The site on this DNA topoisomerase (ATP-hydrolyzing), from an unclassified Leucobacter, posed a problem of mixed chemistry. Its helices exposed a nonpolar patch, flanked by acidic residues on one side and by histidine, arginine and lysine on the other. A 122-residue nanobody had to cover the patch while accommodating both charged borders.

Target sequence, possibly a single domain of the enzyme: MASRHRDRQQRIQAELDAALAELQNHPYNRTEIVAAREIIDGLEGEDAKTINDELTAQNLPDLVEVGRVTARYLMSFARLHRRRVKLENRLRRMQAKE

Starting nanobody: QVQLVESGGGLVQAGASLRLSCAASGSTFSRNSLFMGWYRQAPGKQRELVAAITIRLGVANYADSVKGRFTISRDRAKNMVYLQMNSLKPEDTAVYYCNFNYRKNGVEKDSWGQGTQVTVSS

The two are predicted to dock like this:
Amino acid sequence: MASRHRDRQQRIQAELDAALAELQNHPYNRTEIVAAREIIDGLEGEDAKTINDELTAQNLPDLVEVGRVTARYLMSFARLHRRRVKLENRLRRMQAKE
Amino acid sequence: QVQLVESGGGLVQAGASLRLSCAASGSTFSRNSLFMGWYRQAPGKQRELVAAITIRLGVANYADSVKGRFTISRDRAKNMVYLQMNSLKPEDTAVYYCNFNYRKNGVEKDSWGQGTQVTVSS
């Protein structure tokens, strides 16, 4: 039988694992969205036409579509990321007490 | 790494406006950045996300409680993020924190400012 400390630590670990899975499956983290954002970041200083031409050449969502996904999902992604960080910090504090 | 300094808080009457500023510094502000956000925390409450904006595209989003009253914006050249707060209400009273989310060595990270107090009297 696990101690009360070990039981609480296991519960927090399970919550963290769920948050990580949810982040991994989040629409803001879809493969084509991540790839599109990397191209946008790499074309710093370029105009929208140049960026969209590259996105289209690679069969990726264009700036309008990346913008729509961002506008729809950014707040939920940010909240989920913060929840993950809080759970990691809680586990770290509990492990330091051991 | 990235340091954040908020300014522009104060004591105002209900219905007034304030503009918060967040100055970001550091060598990696634009590289692998995800977004900037404004959070707020009232006494005895959890810190809540108010608004977020992506640095490169400038796509903004808001909590329902502030939609239509608050506007987040950024100036990439000056490494600044702003929160224009119009039609302020007593329930907007909180410490406001600037938050920067970025990626370093494949790991998502964030940085926080020290906060600026906004007090809205009725």

Numbering ran sequentially along each chain, without an antibody scheme. All structures and binding changes were computed predictions, and none was measured in the lab. Each mutant was made from, and compared with, the best design so far, called the reference, which was replaced only when predicted binding improved.

The first mutant changed Thr54 to Ser in CDR2, where the threonine had only grazed the target's Tyr28, Thr70 and Leu74. Predicted binding was essentially unaffected, and the starting design remained the reference. Serine still brushed Thr70 and Leu74, suggesting that the missing methyl group had contributed little.

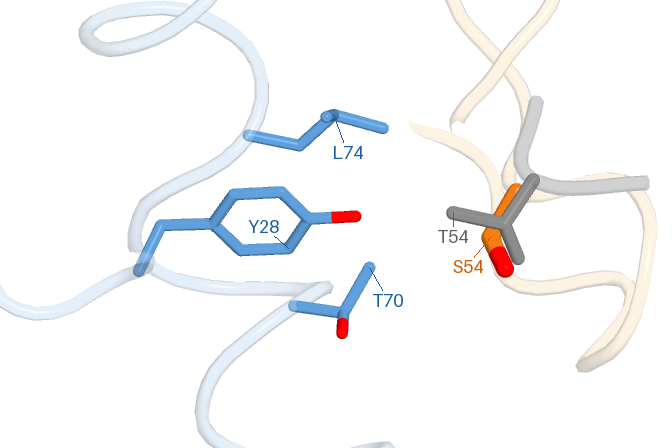
Thr54 to Ser, with the old side chain in gray, the new one in orange, and target residues Tyr28, Thr70 and Leu74 in blue. The close-ups each come from a single predicted structure, whose polar contacts are dashed; only those that persist from model to model count as bonds in the text.

Val59 to Ile enlarged a CDR2 residue that rested on the target's Thr70 and Ala71. Computed affinity increased, and this mutant became the reference. Isoleucine kept both contacts and reached target Gly67, while the binder's Arg56 gained a hydrogen bond to the backbone of target Leu43. Glycine leaves a hollow on a helix surface, which the extra carbon probably helped fill.

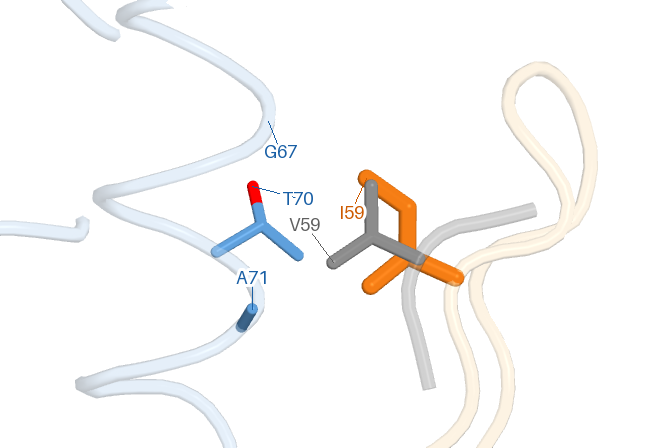
Val59 to Ile beside target Gly67, Thr70 and Ala71.

Phe35 to Ser removed a CDR1 ring that lay against the target's Leu74, Phe77 and Ala78. Versus the reference, this mutant was predicted to be a far weaker binder. It could not be placed reliably on the target, so its contacts were unknown. A small hydroxyl side chain presumably left the nonpolar patch uncovered.

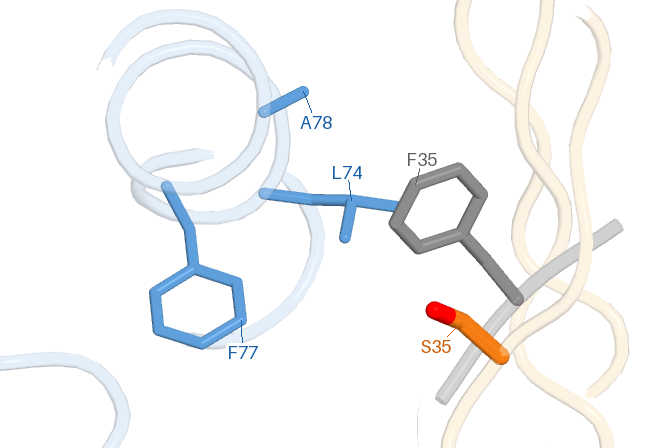
Phe35 to Ser with target Leu74, Phe77 and Ala78.

Ser30 to Thr altered a CDR1 position with no consistent target contact. The prediction classed the mutant as roughly affinity-neutral, and serine stayed. Threonine just reached the target's Asp41, apparently too lightly to matter.

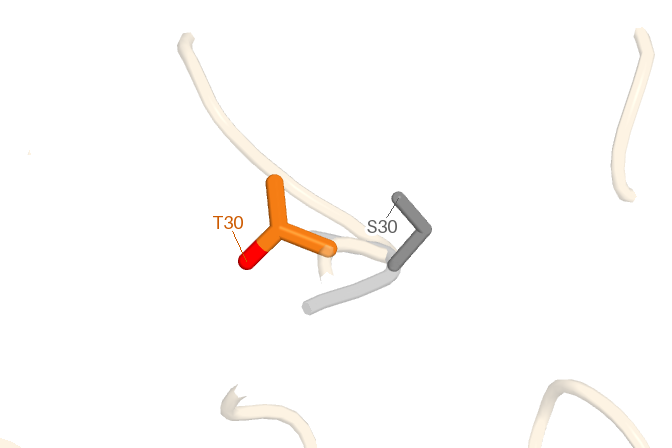
Ser30 to Thr, with no target residue near enough to be drawn.

Glu108 to Asn removed a charge from CDR3. The glutamate had hydrogen-bonded to target Asn29, leaned on Phe77, and held Arg84 through both a salt bridge and its own backbone. The modelled hold on the target became tighter, and Asn108 joined Ile59 in the reference. Asparagine kept the Phe77 contact and the backbone bond, and the binder's Phe35 now reached target Tyr28. A shorter, neutral side chain may have fitted better beside Phe77, and an exposed salt bridge often gives little net benefit over contact with water.

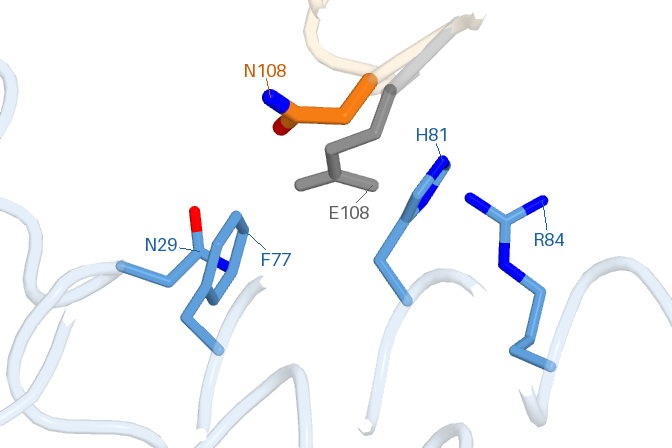
Glu108 to Asn among target Asn29, Phe77, His81 and Arg84.

Phe35 to Leu put an aliphatic group in place of the ring, which now touched target Tyr28, Leu74, Phe77 and Ala78. Predicted binding suffered greatly, and the substitution was dropped. No dependable pose emerged. Hydrophobicity alone seemed insufficient, perhaps because a branched leucine could not reproduce the ring's reach and flat face.

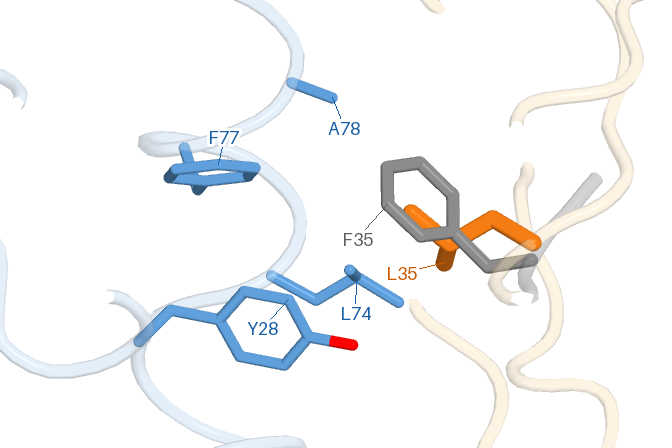
Phe35 to Leu, overlaid on the reference pose, with target Tyr28, Leu74, Phe77 and Ala78.

Phe35 to Asn offered the same target residues a polar amide instead of the ring. Relative to the reference, computed affinity decreased sharply, and phenylalanine stayed. The binding geometry was again uncertain. An amide is costly to strip of water, and this largely nonpolar surface probably offered little in return.

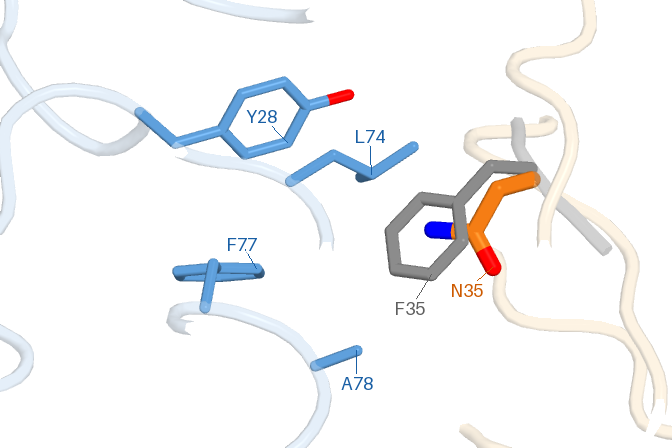
Phe35 to Asn, overlaid on the reference pose, with target Tyr28, Leu74, Phe77 and Ala78.

Asn61 to Trp replaced a CDR2 residue that hydrogen-bonded to the backbone of target Ala71 and lay against Ala71 and Met75. The mutant was expected to bind far more weakly than the reference and was discarded. The nanobody adopted a different pose, with the tryptophan on target Leu20, Leu23, Gln24 and Phe77. The indole was probably too bulky for the original seat, and new nonpolar contacts elsewhere did not compensate.

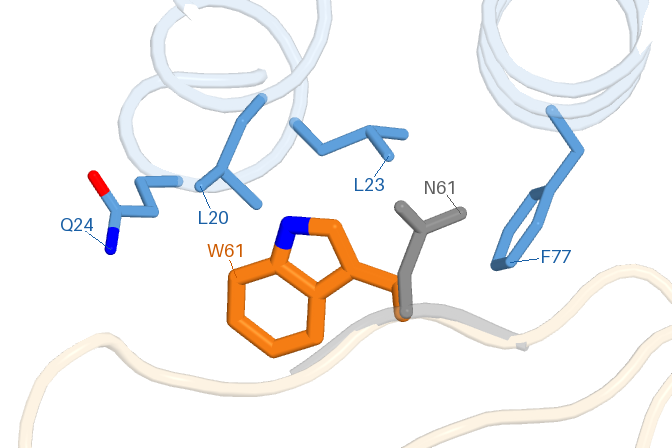
Asn61 to Trp, with the earlier binder overlaid on the mutant's pose, near target Leu20, Leu23, Gln24 and Phe77.

Asn32 to His and Phe35 to Trp came together in CDR1. Asn32 had touched target Asp41 and hydrogen-bonded to Glu44, while Phe35 covered target Tyr28, Leu74, Phe77 and Ala78. The pair was classed as strongly affinity-reducing in the prediction and was not kept. There was no trustworthy pose to inspect. Tryptophan may have been too large, but its effect could not be separated from that of the histidine.

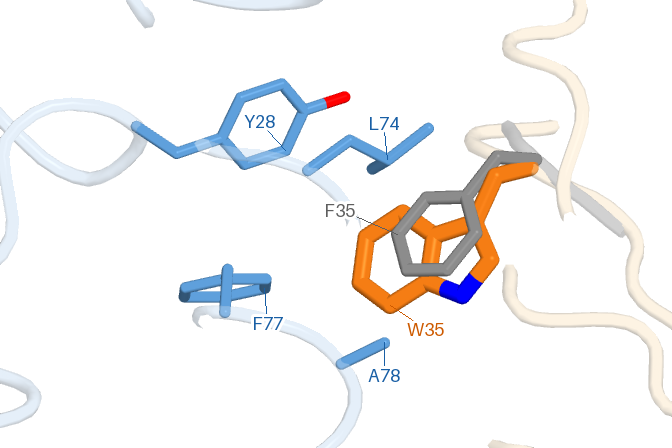
Phe35 to Trp, overlaid on the reference pose, with target Tyr28, Leu74, Phe77 and Ala78.

Leu57 to Val shortened a CDR2 side chain that skimmed the target's Ile40, Leu63 and Val66. The predicted hold became much looser, so leucine stayed. The mutant had no reliable placement, and such light contacts did not explain so large a loss. Valine's branching next to the backbone may have disturbed the loop.

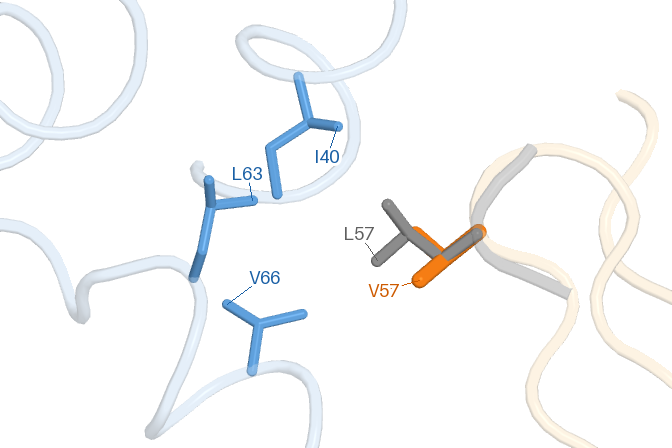
Leu57 to Val, overlaid on the reference pose, with target Ile40, Leu63 and Val66.

Leu57 to Phe put a larger group at that same lightly touching position. Modelled binding suffered, and the reference was unchanged. The ring settled against target Ile40 and Leu63, and the binder's Arg103 no longer lay near the like charge of target Arg37. Both changes looked favorable, so the contacts did not account for the result. With valine also disfavored, the position seemed to depend on leucine's particular shape.

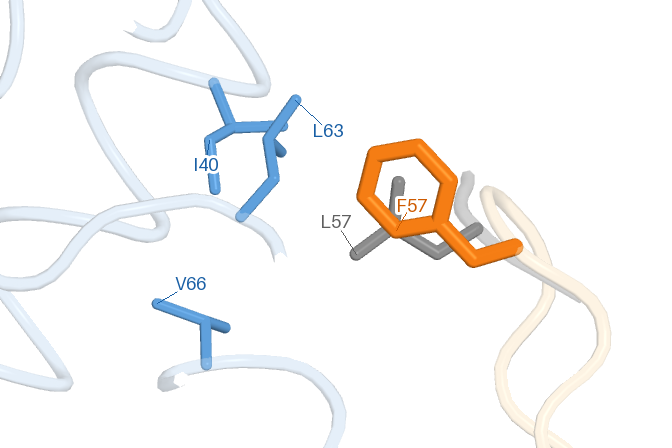
Leu57 to Phe beside target Ile40, Leu63 and Val66.

Asn101 to Leu replaced a CDR3 amide that hydrogen-bonded to target His81. Predicted affinity decreased against the reference, and asparagine was retained. Leucine lay against His81 but could not bond to it. Elsewhere, binder Phe35 lost target Tyr28, binder Arg103 lost its bond to target Asn29, and binder Asn108 left target Phe77. The original hydrogen bond probably helped position CDR3 and its neighbors.

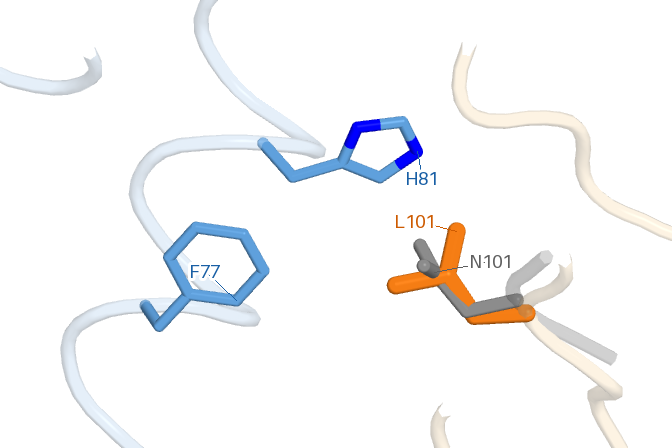
Asn101 to Leu with target Phe77 and His81.

Asn108 to Ser and Lys109 to Arg changed adjacent CDR3 residues. Asn108 had touched target Phe77 and bonded through its backbone to Arg84, while Lys109 only grazed target His81. This mutant was predicted to be the stronger binder, and both substitutions entered the reference. Ser108 kept the backbone bond, nestled against His81 and added hydrogen bonds to His81 and Arg84, whereas Arg109 remained peripheral. The binder's Leu34 gained contacts with target Tyr28 and Phe77, including a backbone hydrogen bond to Tyr28, as binder Phe35 gave up that tyrosine. The small hydroxyl group offered a plausible explanation, although neither substitution was tested alone.

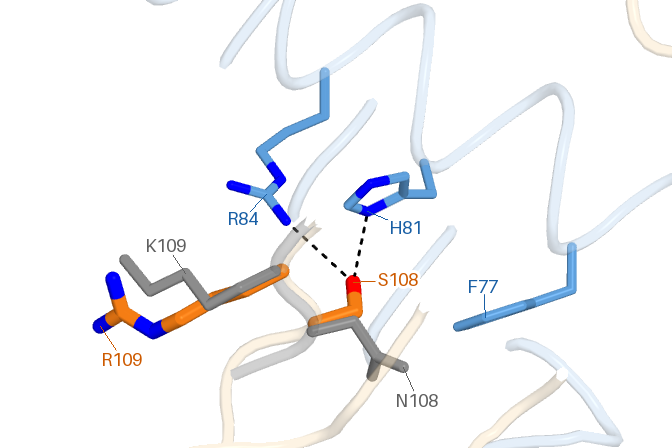
Asn108 to Ser and Lys109 to Arg near target Phe77, His81 and Arg84.

Ile53 to Leu moved a branch point in a CDR2 residue that scarcely reached target Leu74. The computed classification was strongly affinity-reducing, and isoleucine stayed. Leucine made no persistent target contact. Losing so faint a contact hardly explained the outcome, and Ile53 may instead have supported the shape of CDR2.

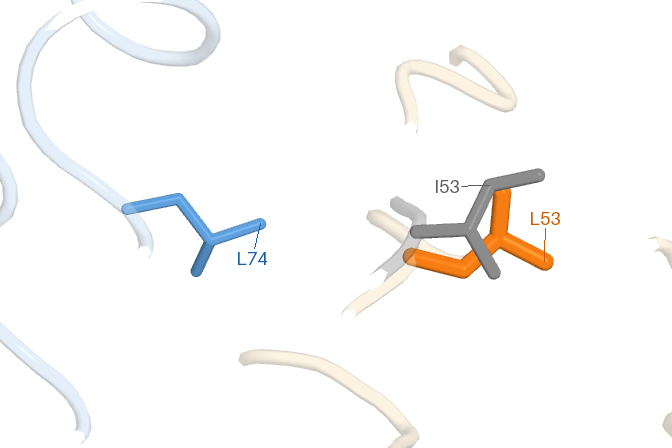
Ile53 to Leu near target Leu74.

Val107 to Glu introduced an acid at a CDR3 position in slight contact with target Arg84. The modelled hold was neither appreciably tighter nor looser, and valine was kept. Glutamate also only brushed Arg84, while binder Ser108 picked up target Phe77. No salt bridge formed, so the new charge probably remained mostly in water.

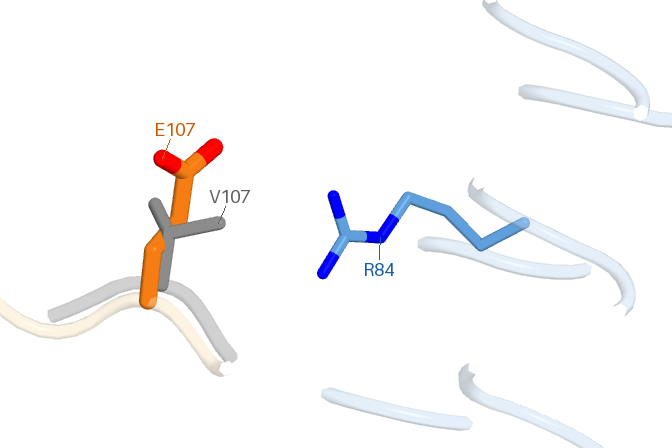
Val107 to Glu near target Arg84.

Leu34 to Asn in CDR1 was paired with Ala52 to Leu in CDR2. Leu34 had rested on target Tyr28 and Phe77, bonding to Tyr28 through its own backbone, and Ala52 had sat against target Leu74. Predicted binding suffered, and neither was kept. Asn34 retained only a faint contact with Tyr28, while Leu52 reached target Leu74 and Met75. Binder Leu49 and Thr54 gained contacts with target Arg79 and Leu74, respectively, but binder Ser108 lost its side-chain bonds to target His81 and Arg84. The added packing apparently failed to offset the losses, though neither substitution could be singled out.

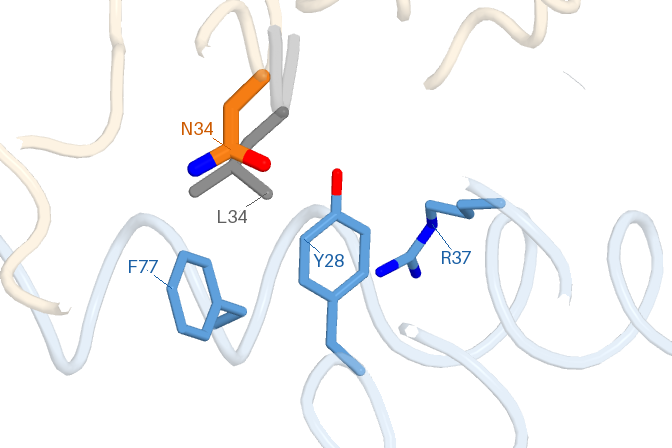
Leu34 to Asn with target Tyr28, Arg37 and Phe77.

Asn61 to Val in CDR2 came with Arg103 to His in CDR3. Asn61 had bonded to the backbone of target Ala71 and touched Met75. Arg103 had bonded to target Asn29 and lain on Val34, close to the target's positive Arg37. Computed affinity decreased steeply, leaving the reference in place. Val61 touched target Ala71, Leu74 and Met75 without the hydrogen bond, and His103 made no lasting contact. Binder Leu57 gained target Ile40, but binder Leu34 lost target Tyr28 and Phe77. Removing polar anchors from both loops may have shifted the nanobody, with each substitution's share unknown.

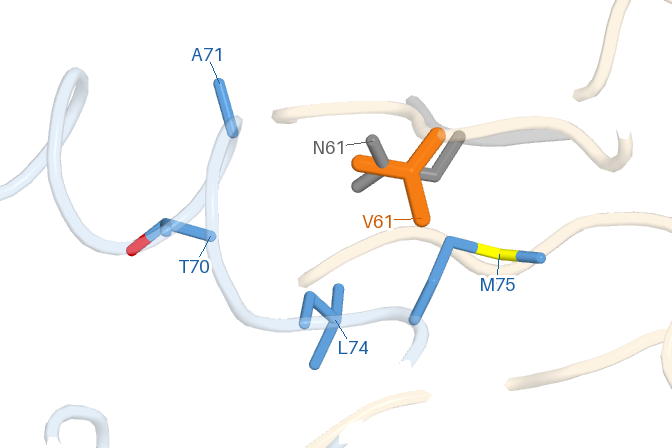
Asn61 to Val beside target Thr70, Ala71, Leu74 and Met75.

Arg103 to Tyr changed only the arginine that spanned target Asn29 and Val34 near Arg37. Versus the reference, the mutant was predicted to be the weaker binder and was set aside. Tyrosine kept a hydrogen bond to Asn29 but missed Val34, and binder Arg56 no longer lay against target Glu44. Arginine's long, flexible chain seemed to be worth more than relief from the neighboring like charge.

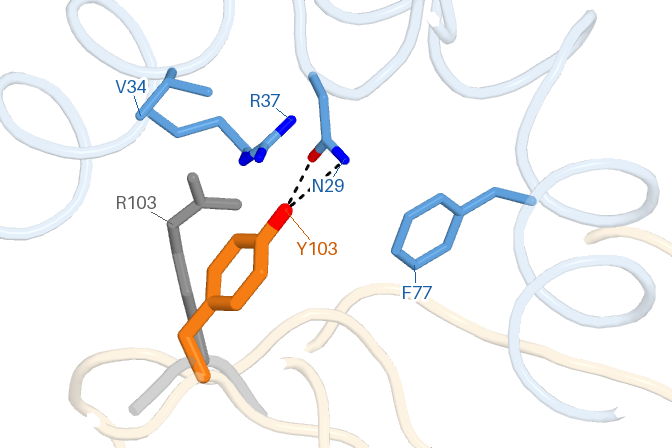
Arg103 to Tyr among target Asn29, Val34, Arg37 and Phe77.

Thr54 to Asn and Asn61 to Trp were combined in CDR2. Thr54 had rested on target Thr70, and Asn61 had engaged the target's Ala71 backbone and Met75. The prediction classed this mutant as strongly affinity-reducing, and it was dropped. No reliable pose was found. Tryptophan at 61 had already been damaging alone and probably contributed again, while the effect of Asn54 remained unresolved.

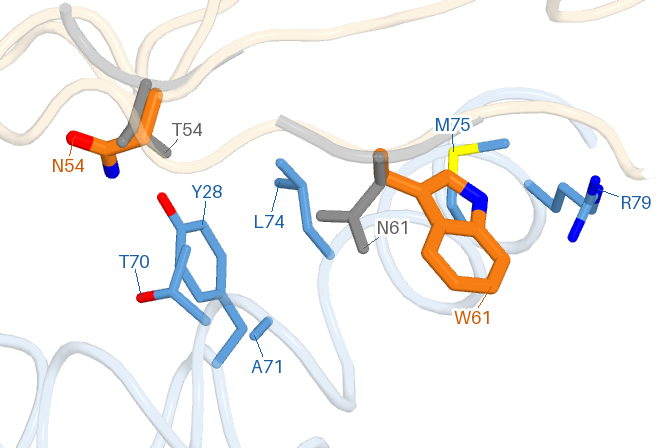
Asn61 to Trp and Thr54 to Asn, overlaid on the reference pose, with target Tyr28, Thr70, Ala71, Leu74, Met75 and Arg79.

The best design overall carried Val59 to Ile, Glu108 to Ser (by way of Asn) and Lys109 to Arg. It was predicted to bind far better than the starting nanobody, with a confidently modelled interface.

Final sequence: QVQLVESGGGLVQAGASLRLSCAASGSTFSRNSLFMGWYRQAPGKQRELVAAITIRLGIANYADSVKGRFTISRDRAKNMVYLQMNSLKPEDTAVYYCNFNYRKNGVSRDSWGQGTQVTVSS

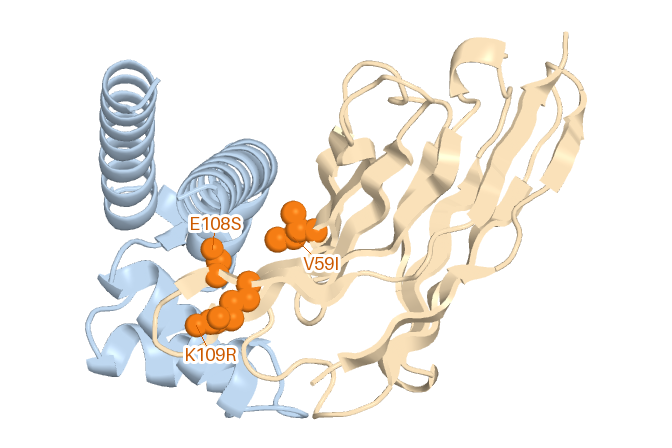
The whole final complex, with the target in pale blue, the binder in pale orange, and side chains that differ from the start as orange spheres.

Over the nonpolar patch, the predictions favored closely fitted hydrophobic side chains. The binder's Phe35 covered target Leu74, Phe77 and Ala78, its Ile59 lay over target Gly67, Thr70 and Ala71, and its Leu34 met target Tyr28 and Phe77. Binder Ile53 and Leu57 were best left alone despite their sparse contacts.

Around the patch, they favored hydrogen-bonding residues of suitable length: binder Asn61 for the target's Ala71 backbone, Asn101 for target His81, and the long Arg103 for target Asn29 and Val34. Binder position 108 did better with a short, neutral, polar side chain, and best as serine alongside Arg109. Complementary charges lined the borders, with binder Arg56 and Arg76 at target Glu44 and binder Asp110 at target Arg82, although these were never varied.

The predictions argued against replacing Phe35, even with another hydrophobic residue, against a bulky ring at 61, and against trading the polar anchors for extra packing. They also disfavored seemingly conservative changes of size or branching at 53 and 57.